The target was a cupin 2 conserved barrel domain protein from the Terrabacteria group, with this sequence: MAAQEILGHFELAGEIDRLTPGPGASGRRAETLVKTDRLRVVLVTMLSGAALDEHTAPGPITIHALRGRFLVTVGDAEHALPAGDLIAIDTRVPHAVRALDDGAFLLTIGWGPGVTEEPAAVQS

The starting antibody Fv had these heavy-chain and light-chain variable domains: VH: EVQLVESGGGLVQPGGSLRLSCAASGFTDPIIADHWVRQAPGKGLEWVAYIDPYSFEESYADSVKGRFTISADTSKNTAYLQMNSLRAEDTAVYYCAREVWDPEIGDDVTYWGQGTLVTVSS VL: DIQMTQSPSSLSASVGDRVTITCRASQSITNFLAWYQQKPGKAPKLLIYSASRLQSGVPSRFSGSRSGTDFTLTISSLQPEDFATYYCQQMNRSPFTFGQGTKVEIK

Here is the predicted structure of the unmutated complex.
Amino acid sequence: MAAQEILGHFELAGEIDRLTPGPGASGRRAETLVKTDRLRVVLVTMLSGAALDEHTAPGPITIHALRGRFLVTVGDAEHALPAGDLIAIDTRVPHAVRALDDGAFLLTIGWGPGVTEEPAAVQS
Amino acid sequence: EVQLVESGGGLVQPGGSLRLSCAASGFTDPIIADHWVRQAPGKGLEWVAYIDPYSFEESYADSVKGRFTISADTSKNTAYLQMNSLRAEDTAVYYCAREVWDPEIGDDVTYWGQGTLVTVSS
Amino acid sequence: DIQMTQSPSSLSASVGDRVTITCRASQSITNFLAWYQQKPGKAPKLLIYSASRLQSGVPSRFSGSRSGTDFTLTISSLQPEDFATYYCQQMNRSPFTFGQGTKVEIK
Repeated sequence: MAAQEILGHFELAGEIDRLTPGPGASGRRAETLVKTDRLRVVLVTMLSGAALDEHTAPGPITIHALRGRFLVTVGDAEHALPAGDLIAIDTRVPHAVRALDDGAFLLTIGWGPGVTEEPAAVQS
Repeated sequence: EVQLVESGGGLVQPGGSLRLSCAASGFTDPIIADHWVRQAPGKGLEWVAYIDPYSFEESYADSVKGRFTISADTSKNTAYLQMNSLRAEDTAVYYCAREVWDPEIGDDVTYWGQGTLVTVSS
Repeated sequence: DIQMTQSPSSLSASVGDRVTITCRASQSITNFLAWYQQKPGKAPKLLIYSASRLQSGVPSRFSGSRSGTDFTLTISSLQPEDFATYYCQQMNRSPFTFGQGTKVEIK
């Protein structure tokens, strides 16, 4: 069997500094740090007032604020997400993100068969 | 029934600008990425740019970096390629391609448009 | 950047022949590789995704396989409609580079 491998090792503060939103852009940048058939990890930087419009993901996600403050909208409710906070959102639940400050968050996405094909069964 | 239709190609002088559009219809699944791919006459396929409309990650081939800008308008289900400072070597058919997550097969599926011709010539 | 080295650049084969086209990635791309068929004047058509999974509507004579960073497209019994140029593309990380292409001519 192939050796177990580290998929990546990131010093996130430095990665945030490098991922400065570009001139003339939407005020946001993103970079996929990890991509497998079961997991995606994306670093997102945003200038104050930038937004990710309402969207769904093909799997469950976490949004972990690393720097600055964000507003996460899920359905009709808004959730404040200051640096250090994490929100988890289930598969196909619509959500939007707006930066209240210049900042960054780490987006983790569950992916692939067994995560997106069948809804999770609730064991009671 | 999914469809991608490119538009905005044409003849332009070197140094000029064009904006390509990729209008999508019939897609109901989550979008993973929209890509632009070009093919110069008699040549192979060259990836140009992509955007992930969820994370807004965008990236460019070195040959176009600083001159081309990809964008997406999810409310119009349309991706764009703004091409500035055009050069003769940018002459190509430009295709848009869309990656989506297809929950029925449990995998990513890529769809292609039919292409739009950009000619950069004096 | 990940380089995709595709071979051969062209080949000629008879109807009924088994045809094999290879791509080698310069570094690991796991299974994120696609194979496309392109006929003159037409957009590329997806044949194989995730290295080995057959796209809906594609004849079963097409198959894909992976061994490490080596990827293979096989046409088990070449048909006249398979005359085309074939490309691999890695889909692991940007830039999402293509192989140089393989022109298959039917004799």

The site combined target strands, bearing Arg28, Ala30 to Thr32, Lys35, Thr36 and Arg40, with loops that included His55 to Pro58, Arg92, His95 and Trp111 to Pro113. Residues were numbered sequentially along each chain, without an antibody numbering scheme.

Every structure and binding effect described here was computed, and none was measured. Each trial was compared with the baseline, the best design up to that point. The first baseline was the starting antibody, which had no reliable pose on the target.

## Trial 1: CDR-H1 and CDR-L1

Heavy-chain Pro30 to Lys, together with light-chain Asn31 to Leu, was predicted to be deleterious. Neither design docked convincingly, so no contacts could explain the difference. Both substitutions were dropped.

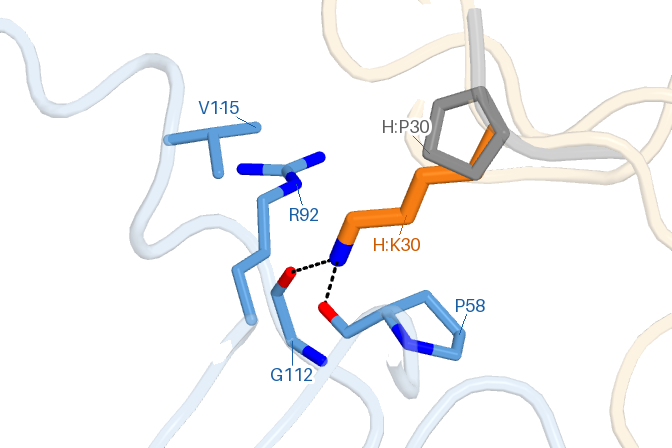
Heavy-chain Pro30 to Lys near target Pro58, Arg92, Gly112 and Val115, with the old binder laid onto the new pose, the old side chain gray, the new one orange and target residues blue. These views use one predicted model apiece and draw its polar contacts as dashes; the text follows the consensus of the predictions, so the two can differ.

## Trial 2: CDR-H3

The prediction for heavy-chain Gly106 to Leu was deleterious. Replacing glycine restricts a loop's backbone, but with the pose still uncertain the cause remained unknown. Glycine stayed.

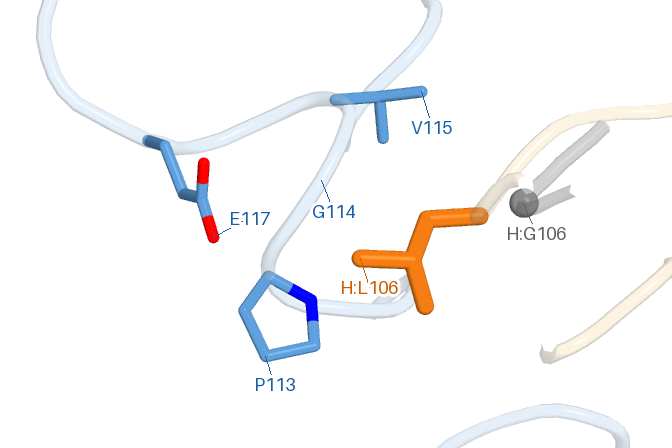
Heavy-chain Gly106 to Leu near target Pro113, Gly114, Val115 and Glu117.

## Trial 3: CDR-H3

Heavy-chain Pro103 to Lys was predicted to be beneficial and entered the baseline. A credible pose now emerged, yet it placed the lysine near target Arg92, where like charges should repel. That contact could not explain the gain; removing proline may instead have let the loop adopt a more suitable shape.

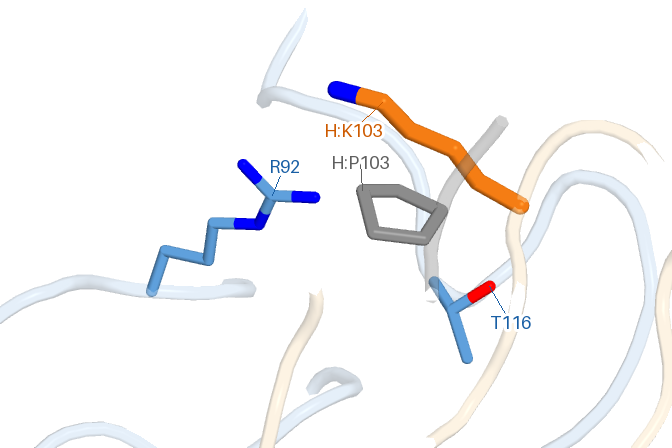
Heavy-chain Pro103 to Lys near target Arg92 and Thr116.

## Trial 4: CDR-H2

Changing heavy-chain Glu57 to Tyr was predicted to be strongly deleterious. The glutamate had rested against target Ala30 and Glu31 and hydrogen-bonded to target Thr32, including its backbone. With tyrosine, the complex lost its defined pose. A bulky ring probably could not reproduce the carboxylate's hydrogen bonds along this strand, and glutamate was kept.

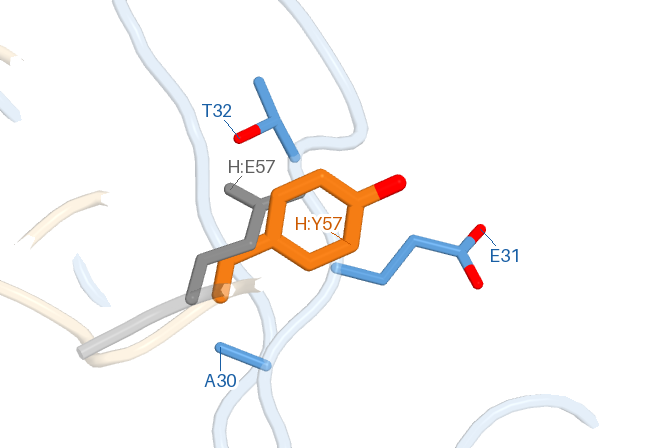
Heavy-chain Glu57 to Tyr near target Ala30, Glu31 and Thr32.

## Trial 5: CDR-H3 and CDR-L1

Together, heavy-chain Gly106 to Asn and light-chain Thr30 to Leu were predicted to be beneficial, and both were carried forward. The asparagine settled against target Pro113, which glycine had only grazed. The leucine reached target Leu7 and Thr36, whereas threonine had made no lasting contact. Added packing at either position could have helped, and their contributions could not be separated.

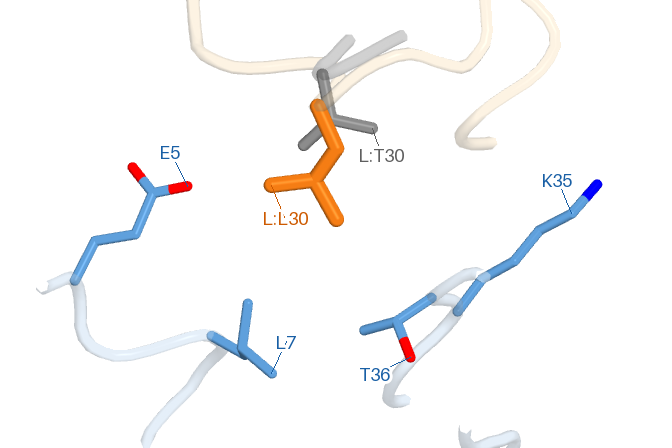
Light-chain Thr30 to Leu near target Glu5, Leu7, Lys35 and Thr36.

## Trial 6: CDR-H2

The pairing of heavy-chain Phe56 to Asp and Glu57 to Phe was predicted to be strongly deleterious. The original phenylalanine had lain against target Arg28 and Leu52, while the glutamate held its hydrogen bonds to target Thr32. The variant had no dependable pose and was discarded. As in trial 4, an aromatic ring had displaced the glutamate, although losing the neighboring phenylalanine may also have mattered.

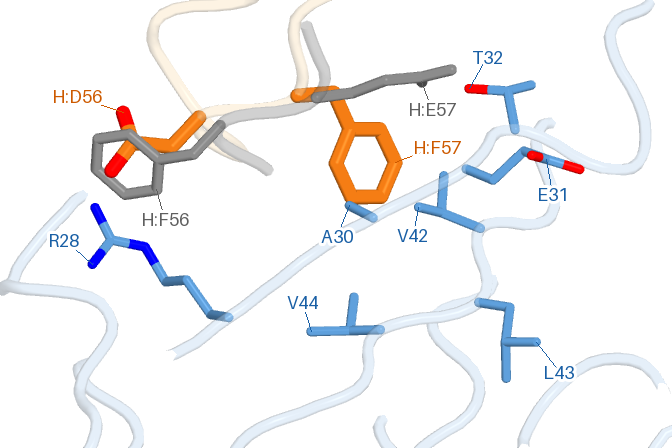
Heavy-chain Phe56 to Asp and Glu57 to Phe, laid onto the earlier design's pose, near target Arg28, Ala30 to Thr32 and Val42 to Val44.

## Trial 7: CDR-H2

Heavy-chain Ser55 to Thr was predicted to be beneficial and joined the baseline. Serine had brushed target Ala30, Val42 and Leu52; threonine also brushed target Leu107. Its extra methyl group plausibly suited this nonpolar patch. The explanation was incomplete, however, because the contacts stayed light, and heavy-chain Tyr54 and Phe56 lost their packing with target Thr56 and Leu52, respectively.

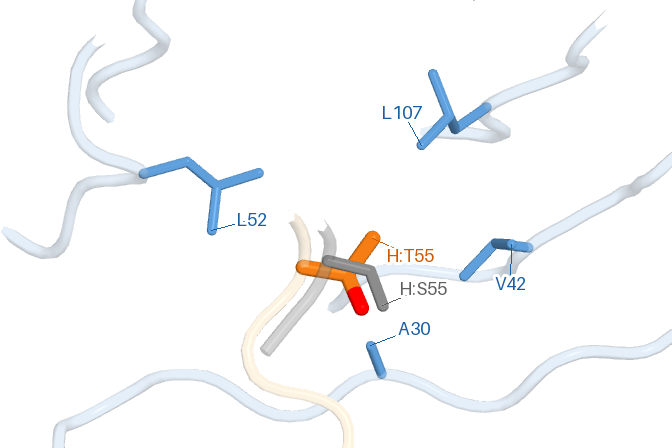
Heavy-chain Ser55 to Thr near target Ala30, Val42, Leu52 and Leu107.

## Trial 8: CDR-H2

For heavy-chain Tyr54 to Leu, the predicted effect was deleterious. Tyrosine had packed against target His55, Ala57, His95 and Leu107, with a hydrogen bond to His95. Leucine kept the first two contacts and gained a backbone hydrogen bond to target His55, but reached neither of the other residues. The pocket seemed to favor the longer ring and its polar tip, so tyrosine remained.

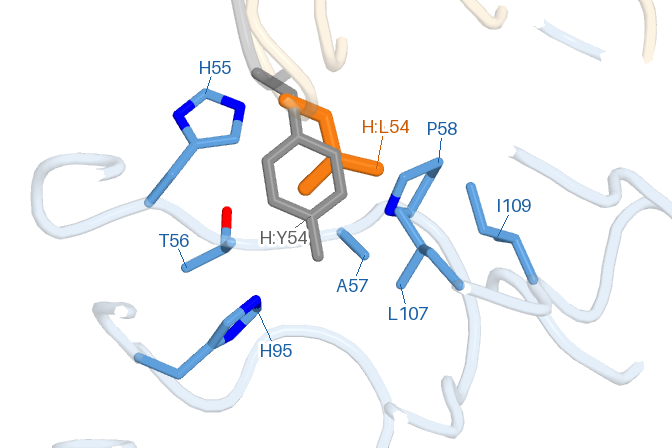
Heavy-chain Tyr54 to Leu near target His55 to Pro58, His95, Leu107 and Ile109.

## Trial 9: CDR-H1

Heavy-chain Thr28 to Arg and Pro30 to His, made together, were predicted to be beneficial, and both were adopted. Heavy-chain position 28 had no persistent target contact before or after. The histidine packed against target Pro58, which the old proline had scarcely reached, and flat rings often sit well against proline. Elsewhere, light-chain Leu30 regained contact with target Leu7. This trial alone could not apportion the gain.

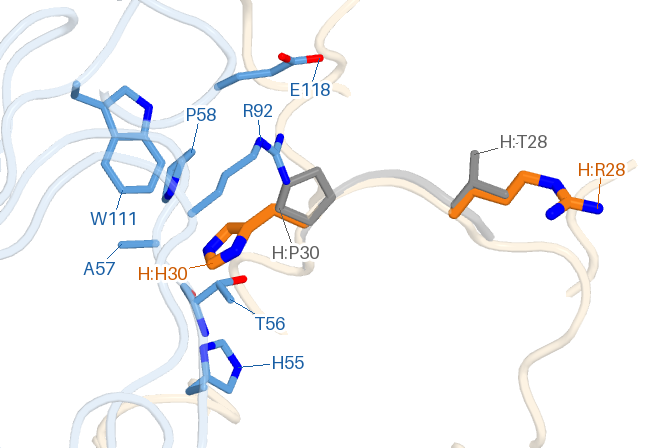
Heavy-chain Thr28 to Arg and Pro30 to His, with target His55 to Pro58, Arg92, Trp111 and Glu118.

## Trial 10: CDR-H3

Heavy-chain Asn106 to Leu was predicted to be neutral. Both side chains leaned on target Pro113, suggesting that a medium-sized residue sufficed without an amide. Leucine had fared worse than glycine in trial 2, but in a background with no settled pose. Asparagine was retained.

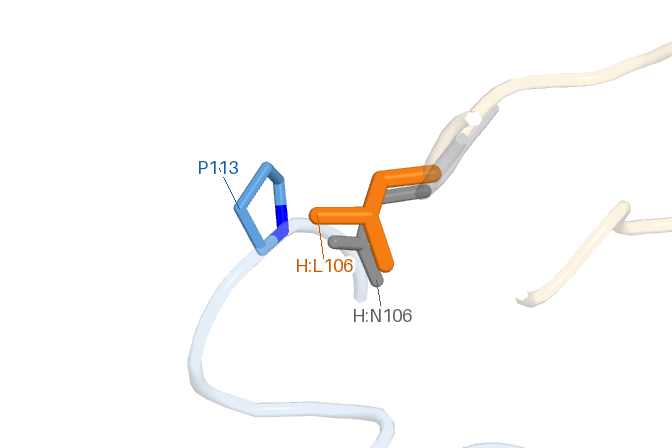
Heavy-chain Asn106 to Leu beside target Pro113.

## Trial 11: CDR-H2 and CDR-L3

Combining heavy-chain Phe56 to Trp with light-chain Asn92 to Gln was predicted to be neutral. Either aromatic ring lay against target Arg28, and either amide hydrogen-bonded to the backbone of target Lys35. The larger side chains apparently did the same jobs, and neither was adopted.

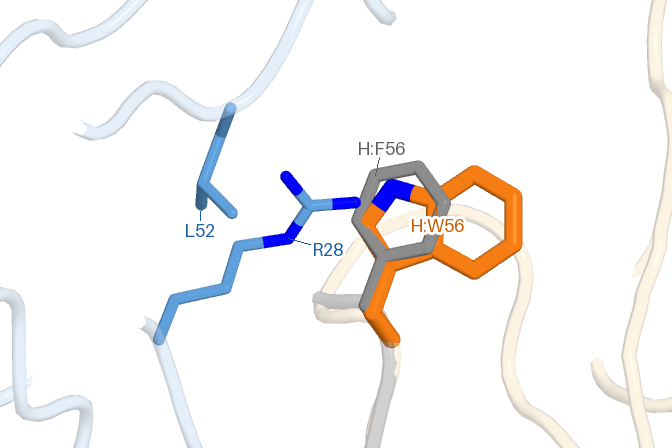
Heavy-chain Phe56 to Trp near target Arg28 and Leu52.

## Trial 12: CDR-H1

Reverting heavy-chain Arg28 to Thr was predicted to be neutral. Neither residue engaged the target consistently, although light-chain Leu30 lost its contact with target Leu7. Because this variant kept heavy-chain His30, it pointed to the histidine as the main source of the gain in trial 9. Arginine stayed in the baseline.

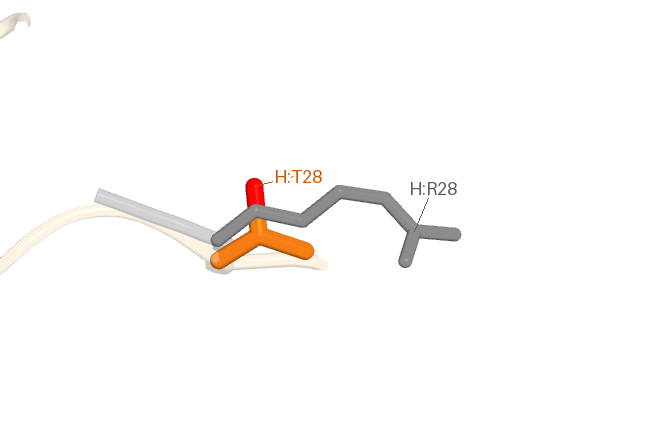
Heavy-chain Arg28 to Thr, with no target residue close enough to draw.

## Trial 13: CDR-H1 and CDR-H3

Heavy-chain Asp29 to Ile with Asn106 to Leu was predicted to be strongly deleterious, and the pair was rejected. Neither residue at heavy-chain position 29 held a target contact, while position 106 shifted from target Pro113 to Glu117. Heavy-chain Glu99 lost its salt bridge to target Lys35, and heavy-chain Trp101 left target Trp111 and Gly112. New contacts from heavy-chain Tyr54 to target Ile109 and from light-chain Arg66 to target Glu5 did not compensate.

Since the leucine alone had been neutral, the isoleucine was implicated, by itself or in combination. The aspartate may have supported loop shape.

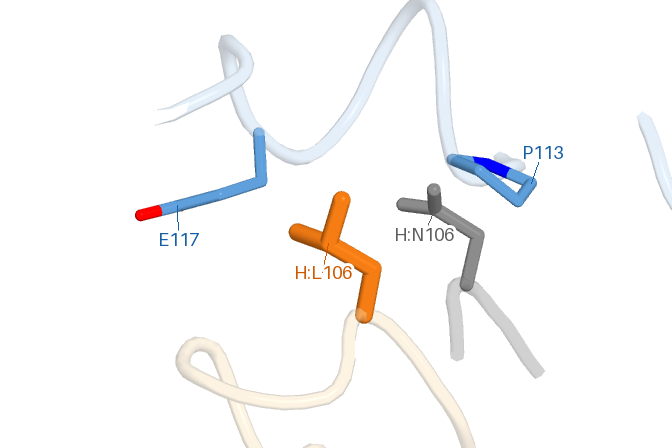
Heavy-chain Asn106 to Leu near target Pro113 and Glu117.

## Trial 14: CDR-H1 and CDR-H2

The prediction for heavy-chain His30 to Ser plus Phe56 to Trp was strongly deleterious. Serine only skimmed target Pro58, where histidine had packed, while tryptophan preserved the contact with target Arg28. As tryptophan had been tolerated in trial 11, loss of the histidine ring was the likelier cause, though it was not isolated. Neither substitution was kept.

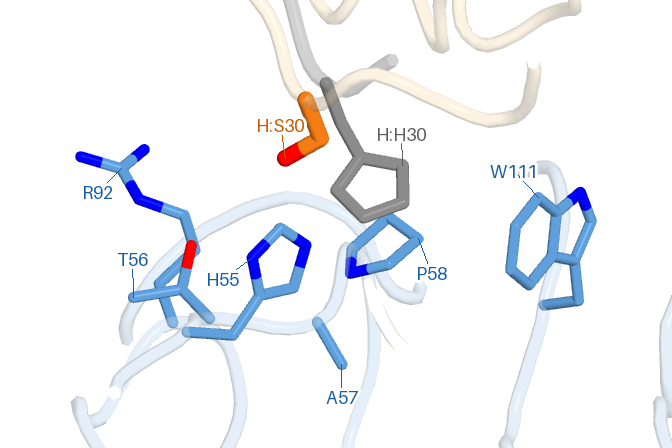
Heavy-chain His30 to Ser near target His55 to Pro58, Arg92 and Trp111.

## Trial 15: CDR-H1 and CDR-H2

Heavy-chain His30 to Ser, this time with heavy-chain Pro53 to Thr, was predicted to be strongly deleterious. Serine lost the packing against target Pro58 and made only a glancing contact with target Arg92. Threonine lacked proline's slight contact with target His55. Heavy-chain Tyr54 gained target Thr56 and Ile109, and heavy-chain Phe56 regained target Leu52, but the salt bridge from heavy-chain Glu99 to target Lys35 disappeared. The result again suggested that the histidine mattered, although removing proline could have disturbed CDR-H2. The baseline stood.

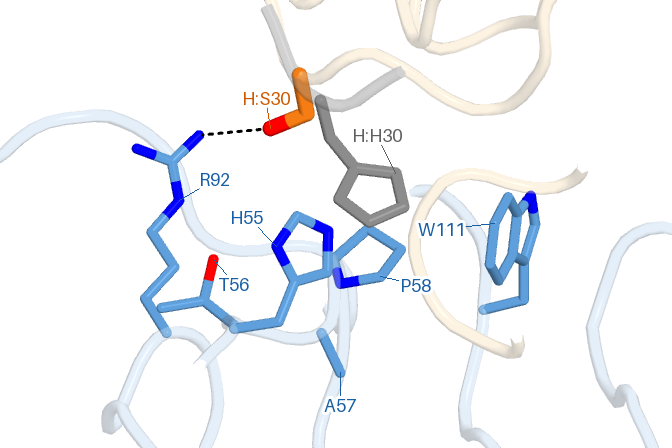
Heavy-chain His30 to Ser, with target His55 to Pro58, Arg92 and Trp111.

## Trial 16: CDR-L3

Light-chain Met91 to Leu was predicted to be neutral. Both residues hydrogen-bonded to target Lys35 through their own backbone, which probably made this conservative side-chain change unimportant. Methionine was retained.

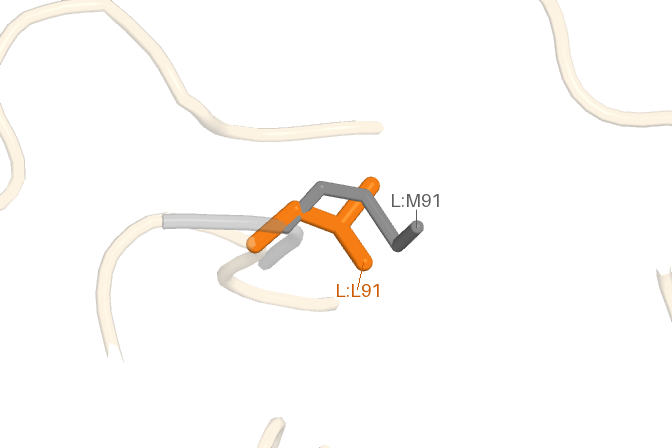
Light-chain Met91 to Leu, with no target residue close enough to draw.

## The resulting design

The best design was the baseline from trial 9, carrying heavy-chain Arg28, His30, Thr55, Lys103 and Asn106 and light-chain Leu30. It was predicted to be far better than the start and had a confidently modelled interface.

Its sequences were: VH: EVQLVESGGGLVQPGGSLRLSCAASGFRDHIIADHWVRQAPGKGLEWVAYIDPYTFEESYADSVKGRFTISADTSKNTAYLQMNSLRAEDTAVYYCAREVWDKEINDDVTYWGQGTLVTVSS VL: DIQMTQSPSSLSASVGDRVTITCRASQSILNFLAWYQQKPGKAPKLLIYSASRLQSGVPSRFSGSRSGTDFTLTISSLQPEDFATYYCQQMNRSPFTFGQGTKVEIK

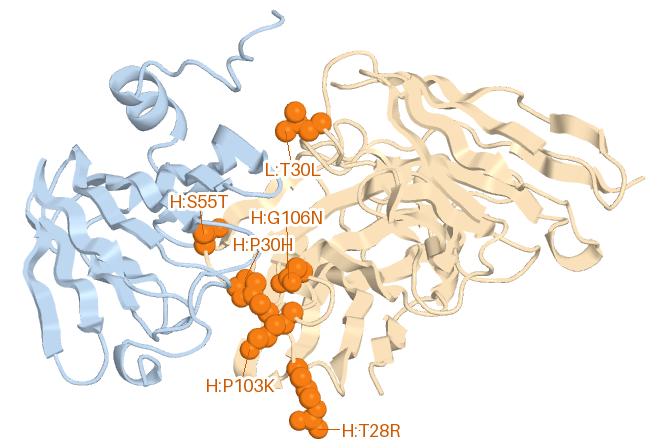
The whole final complex, with the target pale blue, the binder pale orange and side chains that differ from the start as orange spheres.

## What the target wanted

In CDR-H2, the predictions favored heavy-chain Glu57 for hydrogen bonds to target Thr32, and heavy-chain Tyr54 for packing and hydrogen bonding at target His95. They also favored threonine at heavy-chain position 55 and accepted phenylalanine or tryptophan at 56, against target Arg28.

Along the target's loops, the favored arrangement placed heavy-chain His30 on target Pro58, heavy-chain Trp101 on target Pro58, Trp111 and Gly112, and asparagine or leucine at heavy-chain position 106 on target Pro113. Heavy-chain Ile32 added packing against target Trp111. Lysine was preferred to proline at heavy-chain position 103, despite the nearby positive charge.

Acidic heavy-chain Glu99 and Asp108 formed modelled salt bridges with target Lys35 and Arg40, respectively, though neither was substituted. Light-chain Leu30 and Phe32 supplied nonpolar packing around target Thr36, and light-chain positions 91 and 92 hydrogen-bonded to target Lys35 while tolerating conservative changes.

The predictions argued against aromatic rings at heavy-chain position 57 and leucine at 54. Less directly, they disfavored serine at heavy-chain position 30, isoleucine at 29, and changes that broke the salt bridge to target Lys35, even when new contacts appeared elsewhere.